# Antibody Fv designs against CHCHD7

The target is human coiled-coil-helix-coiled-coil-helix domain-containing protein 7 (CHCHD7).

Target sequence: MPSVTQRLRDPDINPCLSESDASTRCLDENNYDRERCSTYFLRYKNCRRFWNSIVMQRRKNGVKPFMPTAAERDEILRAVGNMPY

Starting Fv, with VH and VL each numbered sequentially: VH: EVQLVESGAEVKKPGSSVKVSCKASGGTFSDYSISWVRQAPGQGPEWMGMIIPIFGTARYAPKFQGRVTITADDFAGTVYMELSSLRSEDTAMYYCAREDWTKYYYMDVWGKGTTVTVSS VL: QSVLTQPPSVSAAPGQKVTISCSGSSSNIGNNYVSWYQQLPGTAPKLLIYDNNKRPSGIPDRFSGSKSGTSATLGITGLQTGDEANYYCGTWDRSLSAGVVFGGGTKLTVL

Co-folded model of the target and the binder:
């Protein structure tokens, strides 16, 4: 069974992997000074907010998997037109 | 209202390890970080470290670096703290506490705490 | 051992006012927000003040916080016997070992 860390690196489970990596890098480079990283945190938070809204729509409509796969998310983002986060 | 619940009290021998869990009622830690704070009898709180569960990254106080490991299972809404090479001075109440990791450093929800006793 | 220095105890009668000080440095209190925690006997700490002077919902306005330079102060007016507790300040320390630091605590006795 994969570890929790391996699941967080799975793009089909974690839709905001690049945003979380950017946030983690900012923290590491700035000695965990959260104020210097607020822009990265905002992008991550907006990414999570967006995909959580999609999950809620899919739950309501009975569409599985509730979290879209990486391929499905690419299609959704293409359809949105502007990057929502 | 969010509640944090630590696992049950433990009695350990010197040189062993302890692993304490912390579970959030009703969900996951998606917007929050979890700190582990201990309090020896008659002493003030002592920050051991923190994890941002959705990132999986942890940061440790220098006093505990090398002996403490903090991990998370975001799917189960659970965070773990493992303290190795236990000594009698590790006898304390251990708390998990929550903070919004995107804001300033304060812990808005605390667990009830769990006792770890290290005796020979 | 505490990075932040608090008086070990304070006392006053019901209805009176006390202040509890917390002294630190430019790497912590001087450049970071301060929080205060109340710990009633036998219980976990509870957030009392955040962002130097803000109260969470449910905390009465007789509790107040302030910060000047590298020192922070918790004020409690209209003391009640139920205020008898330990009080801790906390903040982020930006030094090379950056992390959360707490004061050693102040025991408030209400006579």
């Amino acid at each position: 069974m994969p570890s929790v860390t391996q699941r967080l690196r799975d793009p089909d489970i974690n839709p905001c992997l690049s945003e979380s990596d950017a946030s983690t890098r900012c923290l590491d480079e700035n000695n965990y000074d959260r104020e210097r990283c607020s822009t990265y945190f905002l992008r991550y938070k907006n990414c999570r907010r967006f995909w959580n809204s999609i999950v809620m729509q899919r739950r309501k409509n009975g569409v599985k998997p509730f979290m879209p796969t990486a391929a499905e998310r690419d299609e959704i983002l293409r359809a949105v037109g502007n990057m929502p986060y | 209202e969010v509640q944090l619940v630590e696992s049950g009290a433990e009695v350990k021998k010197p040189g062993s390890s302890v692993k304490v869990s912390c579970k959030a009622s009703g969900g996951t830690f998606s917007d929050y970080s979890i700190s582990w704070v201990r309090q020896a009898p008659g002493q003030g709180p002592e920050w051991m470290g923190m994890i941002i569960p959705i990132f999986g990254t942890a940061r440790y106080a220098p006093k505990f670096q090398g002996r403490v490991t903090i991990t998370a299972d975001d799917f189960a809404g659970t965070v773990y703290m493992e303290l190795s090479s236990l000594r009698s001075e590790d006898t304390a109440m251990y708390y998990c506490a929550r903070e919004d990791w995107t804001k300033y450093y304060y812990m808005d929800v605390w667990g009830k705490g769990t006792t770890v006793t290290v005796s020979s | 051992q505490s990075v932040l220095t608090q008086p070990p105890s304070v006392s006053a009668a019901p209805g009176q006012k006390v202040t509890i000080s917390c002294s630190g440095s430019s790497s912590n209190i001087g450049n970071n927000y301060v929080s205060w925690y109340q710990q009633l006997p036998g219980t976990a700490p509870k957030l009392l003040i955040y962002d130097n002077n803000k109260r969470p919902s449910g905390i009465p306005d007789r509790f107040s916080g302030s910060k000047s330079g590298t020192s922070a102060t918790l004020g409690i007016t209209g003391l009640q016997t139920g205020d008898e507790a330990n009080y801790y300040c906390g903040t982020w320390d930006r030094s090379l070992s950056a992390g959360v630091v707490f004061g050693g605590g102040t025991k408030l006795t209400v006579l």

Nothing here is measured; every structure and outcome is a computed prediction.

1. Problem: By your best estimate, do VH Gly56Lys, Arg59Lys and Thr102Ser together strengthen, weaken or preserve binding? Solution: They strengthen it greatly, by this prediction, and the design becomes the parent for further swaps. VH Lys59, like the arginine, hydrogen-bonds to target Asn31 and rests against Tyr32. VH Ser102 keeps the contact with target Phe41 and the hydrogen bond to Lys45, though it stops packing against that lysine. VH position 56 still only grazes target Leu8. Elsewhere, VL Ser95 loses its bond to target Asn31, but VH Ser33 gains one to target Arg34, and VH Met50 and Thr57 settle against target Tyr32. Slimmer side chains at 59 and 102 may allow a closer fit, though no swap is isolated.

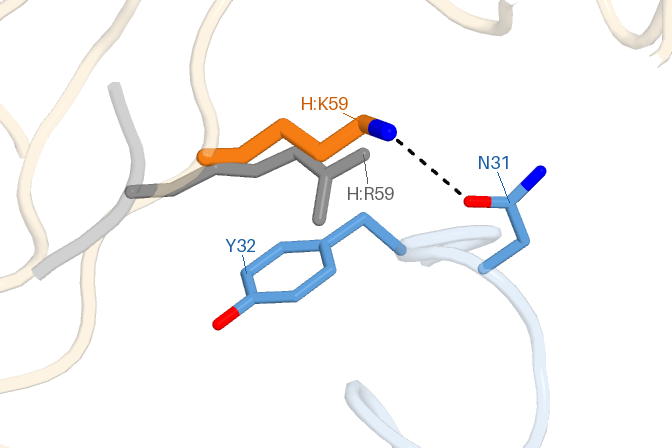
VH Arg59Lys beside target Asn31 and Tyr32, with the old side chain gray, the new one orange and target residues blue. Dashes in these pictures mark polar contacts in a single prediction; the discussion ignores those that don't recur across predictions.

2. Problem: Do VH Asp31Asn and Tyr104Arg, with VL Trp92His and Arg94Trp, make a better binder? Solution: No, a far worse one is predicted, so the parent stays. VH Arg104 adds a salt bridge to target Glu35, but replacing VL Arg94 removes bridges to target Asp33 and Glu35. The smaller VL His92 scarcely reaches target Tyr32, which the tryptophan lay against, and VH Tyr105 loses a hydrogen bond to target Arg34. VH position 31 makes no lasting contact either way. The losses plausibly outweigh the new charge pair.

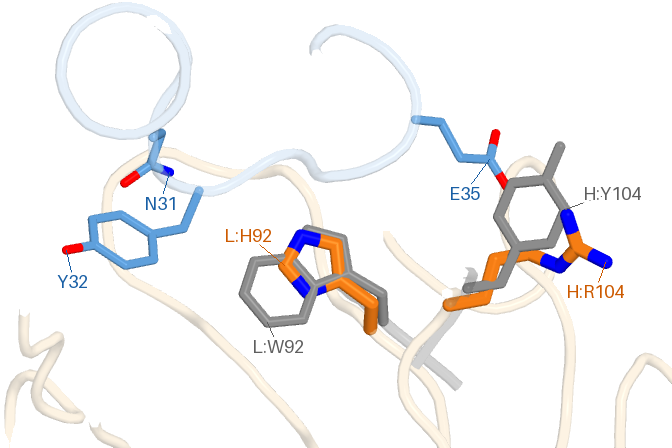
VH Tyr104Arg and VL Trp92His with target Asn31, Tyr32 and Glu35.

3. Problem: Does the VH Ser33Ala, Met50Gly and Tyr105Phe design represent an improvement? Solution: No, a predicted regression, and it is dropped. VH Ala33 cannot make serine's hydrogen bond to target Arg34, and VH Gly50 has no side chain to lay against target Tyr32. VH Phe105 still leans on target Arg34 but, lacking the hydroxyl, loses the bonds to that residue and the Tyr32 backbone. Together, these trims probably loosen the hold on this stretch of the target.

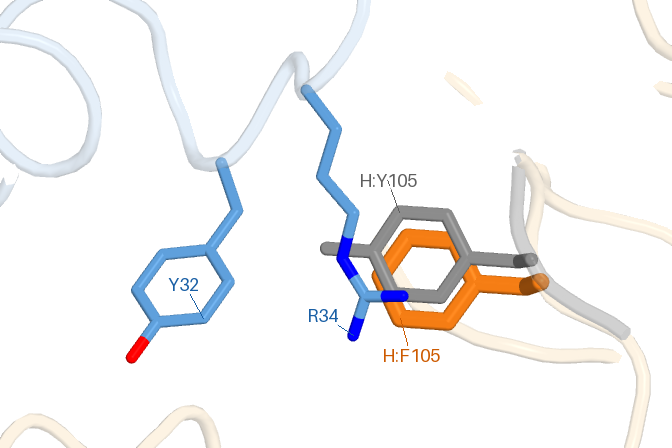
VH Tyr105Phe with target Tyr32 and Arg34.

4. Problem: In your view, do VH Met50Tyr, Phe55Tyr, Glu99Tyr and Trp101Met make the antibody stick better? Solution: No, predicted binding is far worse, and the parent stands. The antibody cannot be placed reliably, so only the old contacts are informative. In the parent, VH Met50 meets target Tyr32, VH Glu99 pairs with target Arg34, and VH Phe55 and Trp101 cover target Phe41 and Tyr44. Removing the acid while reshaping the aromatic packing may be too disruptive.

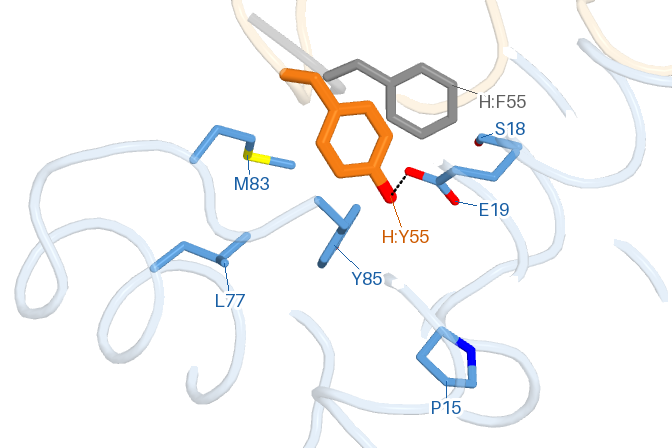
VH Phe55Tyr, with the old binder overlaid on the new pose, near target Pro15, Ser18, Glu19, Leu77, Met83 and Tyr85.

5. Problem: Up, down or flat: how do VH Ser30Glu, Ser33Ala, Lys56Gly, Pro62Gln and Tyr106Phe affect binding? Solution: Up, as modelled, and this is the new parent. VH Glu30 forms a salt bridge with target Arg48, where serine had no stable contact. Framework VH Asp74 also engages target Arg7 and Leu8. VH Ala33 gives up the hydrogen bond to target Arg34, and the other three new residues have no lasting target partner. The added charge pairs may explain the gain, but the five swaps share the credit.

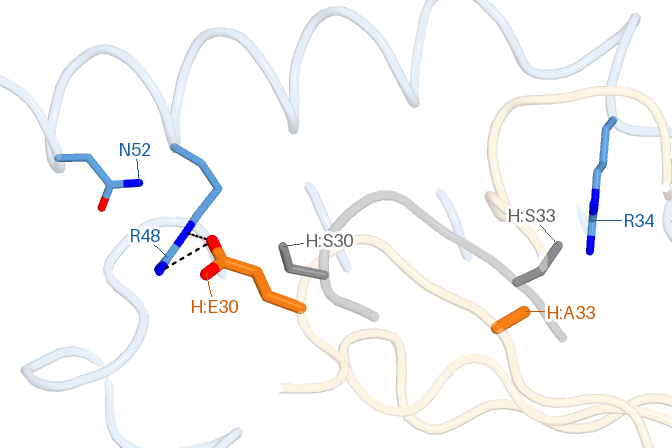
VH Ser30Glu and Ser33Ala with target Arg34, Arg48 and Asn52.

6. Problem: Would you estimate that VH Thr57Lys strengthens, weakens or preserves binding? Solution: It roughly preserves predicted binding, and the parent is retained. The lysine still sits against target Thr24 and Tyr32, trading threonine's hydrogen bond to Tyr32 for a salt bridge with Asp28. Among other shifts, VH Lys59 loses its bond to target Asn31 and VH Asp74 its bridge to target Arg7. Gains and losses appear to cancel.

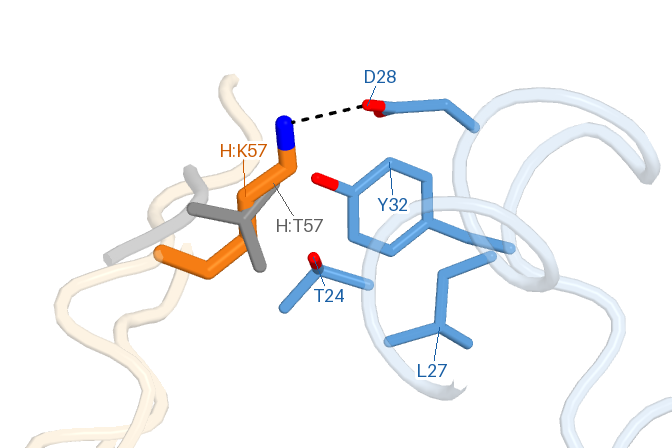
VH Thr57Lys with target Thr24, Leu27, Asp28 and Tyr32.

7. Problem: Do VH Glu30Asp and Phe106Tyr, with VL Ser97Asn, make a better binder? Solution: No, probably a worse one by this prediction, so the parent stays. VH Asp30 keeps the negative charge but loses the bridge to target Arg48, perhaps because it is one carbon shorter. The other two positions have no persistent target contact before or after, though indirect effects remain possible.

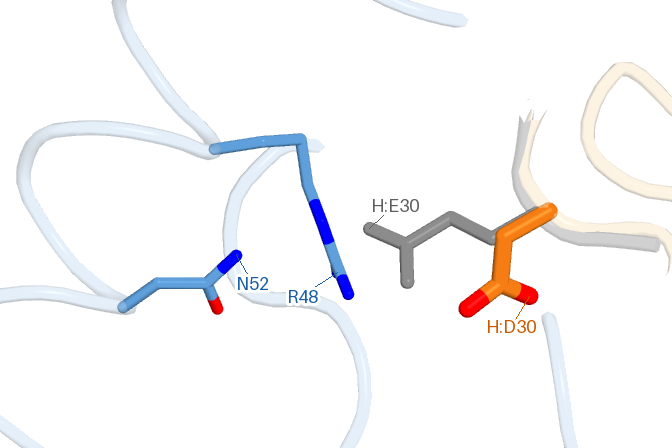
VH Glu30Asp with target Arg48 and Asn52.

8. Problem: Is the design with VH Glu30Ser and Phe106Gly plus VL Ser35Tyr an improvement? Solution: No, a computed regression, and it is set aside. VH Ser30 loses touch with target Arg48. VH Asp74 leaves target Arg7 and Leu8, although VH Asp73 takes over the salt bridge, and VH Trp101 loses its backbone bond to target Arg34. Neither VH position 106 nor VL position 35 holds the target directly, but such large size changes could unsettle CDR-H3.

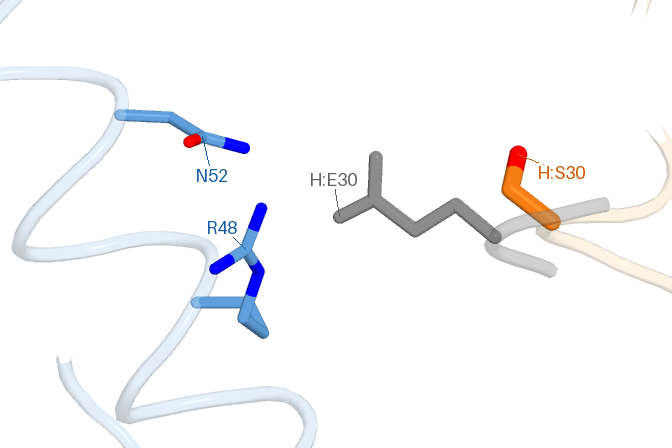
VH Glu30Ser with target Arg48 and Asn52.

9. Problem: Do you think VH Thr57Lys, Glu99Asp and Tyr104Phe make the antibody stick better? Solution: No, modelled binding stays roughly where it was, and the parent is unchanged. VH Lys57 again trades a hydrogen bond to target Tyr32 for a bridge to Asp28. The shorter VH Asp99 still pairs with target Arg34, whereas VH Phe104 only skims target Glu35, which the tyrosine lay against. Other contacts come and go. Charge may matter more than length at VH position 99.

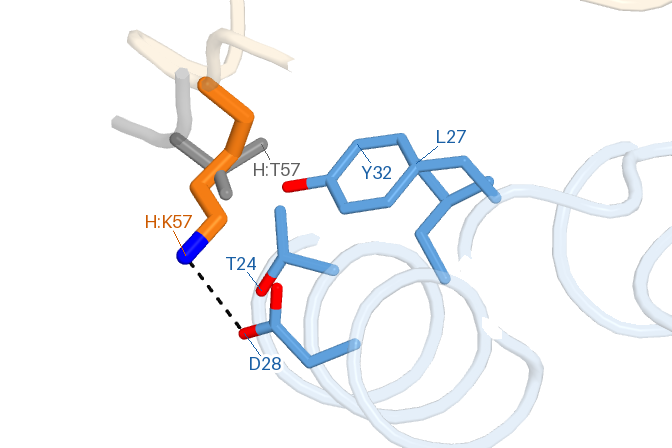
VH Thr57Lys beside target Thr24, Leu27, Asp28 and Tyr32.

10. Problem: Up, down or flat: how does VL Ala98Asn affect binding? Solution: Down, as predicted by the model, and the swap is discarded. Both side chains at this CDR-L3 position merely brush target Asn31, so their own contacts do not explain the result. The cost may be indirect: despite some new contacts elsewhere, VH Lys59 loses its bond to target Asn31 and VL Arg94 its bridge to target Glu35.

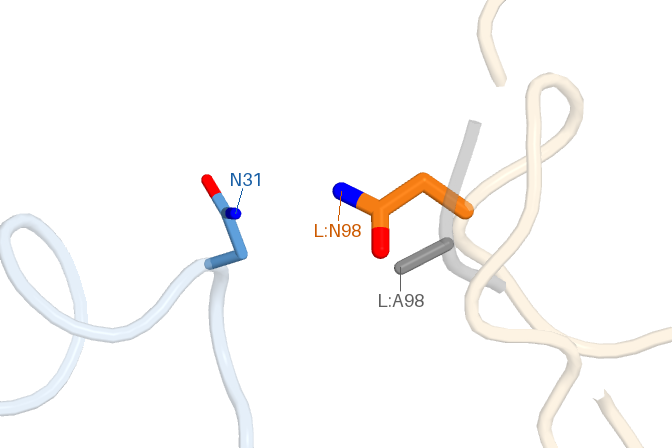
VL Ala98Asn with target Asn31.

11. Problem: By your estimate, do VH Glu99Asp, Tyr104Trp, Phe106Tyr and Met107Phe, with VL Asn32His, strengthen, weaken or preserve binding? Solution: They strengthen predicted binding slightly, making this the parent. VH Asp99 keeps the bridge to target Arg34, and VH Trp104 takes tyrosine's place against target Glu35. VL His32 newly grazes target Asp33, while VH positions 106 and 107 still lack stable target contacts. VH Ile54 slips off target Tyr44, and VH Asp74 loses its bridge to target Arg7. The broader tryptophan ring may help, but the contacts do not clearly account for this small gain.

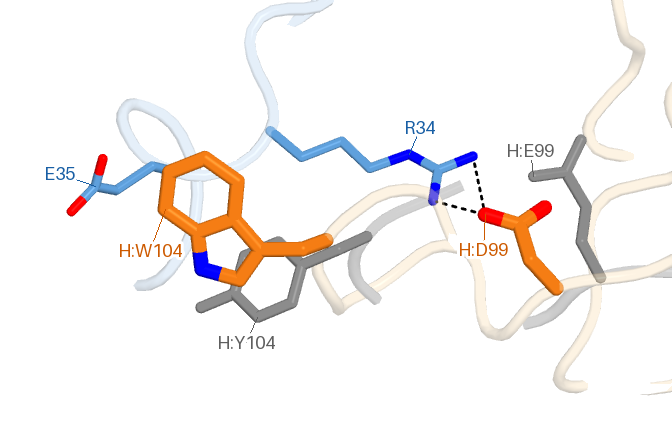
VH Tyr104Trp and Glu99Asp with target Arg34 and Glu35.

12. Problem: Do VH Lys59Leu and Tyr105Glu make a better binder? Solution: No, a much worse one is expected, and the parent holds. VH Leu59 stays against target Tyr32 but has no amine to bond with Asn31. VH Glu105 forfeits tyrosine's packing on target Arg34 and its bonds to Arg34 and the Tyr32 backbone, forming no salt bridge in return. VH Met50 and Thr57 also stop packing against target Tyr32, and VH Glu30 loses its bridge to target Arg48. Opposite charge seems a poor substitute for a fitted ring, although either swap could contribute.

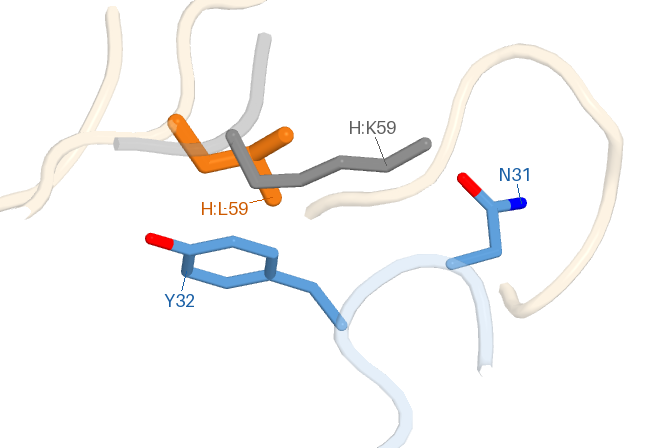
VH Lys59Leu with target Asn31 and Tyr32.

13. Problem: Does the VH Ser102Ile, Lys103Asp and Tyr105Glu design represent an improvement? Solution: No, a large predicted regression, and it is not kept. Its placement is too uncertain to assign contacts. In the parent, VH Ser102 touches target Phe41 and bonds to Lys45, while VH Tyr105 and the VH Lys103 backbone hold target Arg34. Isoleucine removes a hydroxyl and adds bulk, and two new acids might distort CDR-H3.

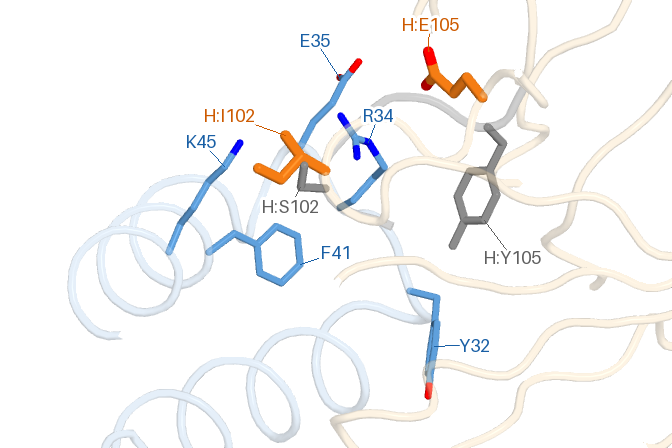
VH Ser102Ile and Tyr105Glu with target Tyr32, Arg34, Glu35, Phe41 and Lys45.

14. Problem: In your view, do VH Glu30Ser and VL Ser97Tyr make the antibody stick better? Solution: No, computed binding stays about level, so the parent remains. VH Ser30 loses the salt bridge but this time holds target Arg48 through a backbone hydrogen bond. VL position 97 still has no firm contact. Meanwhile, VH Ile54 regains target Tyr44, VH Asp74 regains target Arg7, and the VL Leu96 backbone bonds to target Asn31. These contacts may compensate, suggesting that the Arg48 bridge is replaceable.

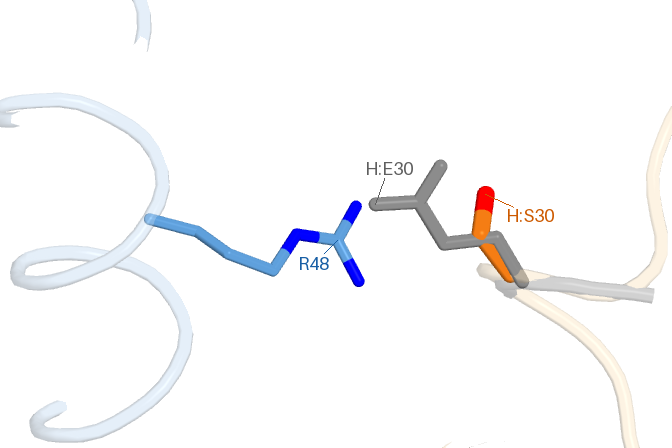
VH Glu30Ser with target Arg48.

The best overall is design 11, predicted to bind far better than the start and with a confidently modelled interface. It carries VH Ser30Glu, Ser33Ala, Arg59Lys, Pro62Gln, Glu99Asp, Thr102Ser, Tyr104Trp and Met107Phe, plus VL Asn32His.

Final sequence: VH: EVQLVESGAEVKKPGSSVKVSCKASGGTFEDYAISWVRQAPGQGPEWMGMIIPIFGTAKYAQKFQGRVTITADDFAGTVYMELSSLRSEDTAMYYCARDDWSKWYYFDVWGKGTTVTVSS VL: QSVLTQPPSVSAAPGQKVTISCSGSSSNIGNHYVSWYQQLPGTAPKLLIYDNNKRPSGIPDRFSGSKSGTSATLGITGLQTGDEANYYCGTWDRSLSAGVVFGGGTKLTVL

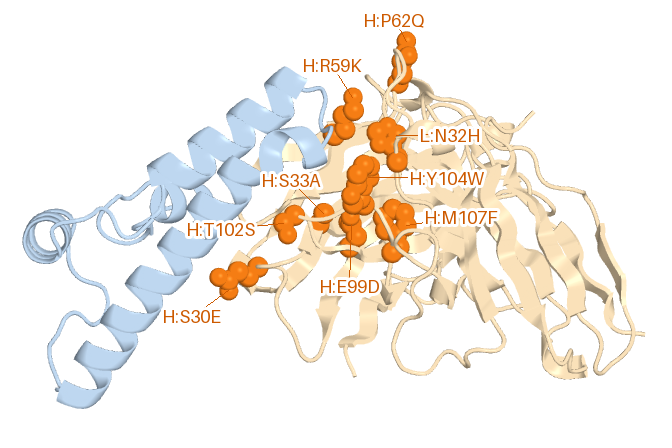
The final complex, with the target pale blue, the binder pale orange and side chains that differ from the start as orange spheres.

The predictions favor a binder built around target Tyr32 and Arg34. For Arg34, they favor an acid of either length at VH position 99, backbone hydrogen bonds from CDR-H3, and the ring and hydroxyl of VH Tyr105. Around target Tyr32, they favor packing from VH Met50, Thr57 and Lys59 and VL Trp92, with the lysine also bonding to target Asn31.

Beside this center, the favored designs keep aromatic VH Phe55 and Trp101 over target Phe41 and Tyr44, small polar VH Ser102 by target Lys45, and tyrosine or tryptophan at VH position 104 against target Glu35. Glutamate at VH position 30 reaches target Arg48, though serine can suffice.

The predictions disfavor VL Ala98Asn and, on the evidence of combined swaps, losing VH Tyr105 or stripping away the packing around target Tyr32. An added salt bridge brings no predicted benefit in the designs that gain one at VH position 57 or 104 while losing existing contacts.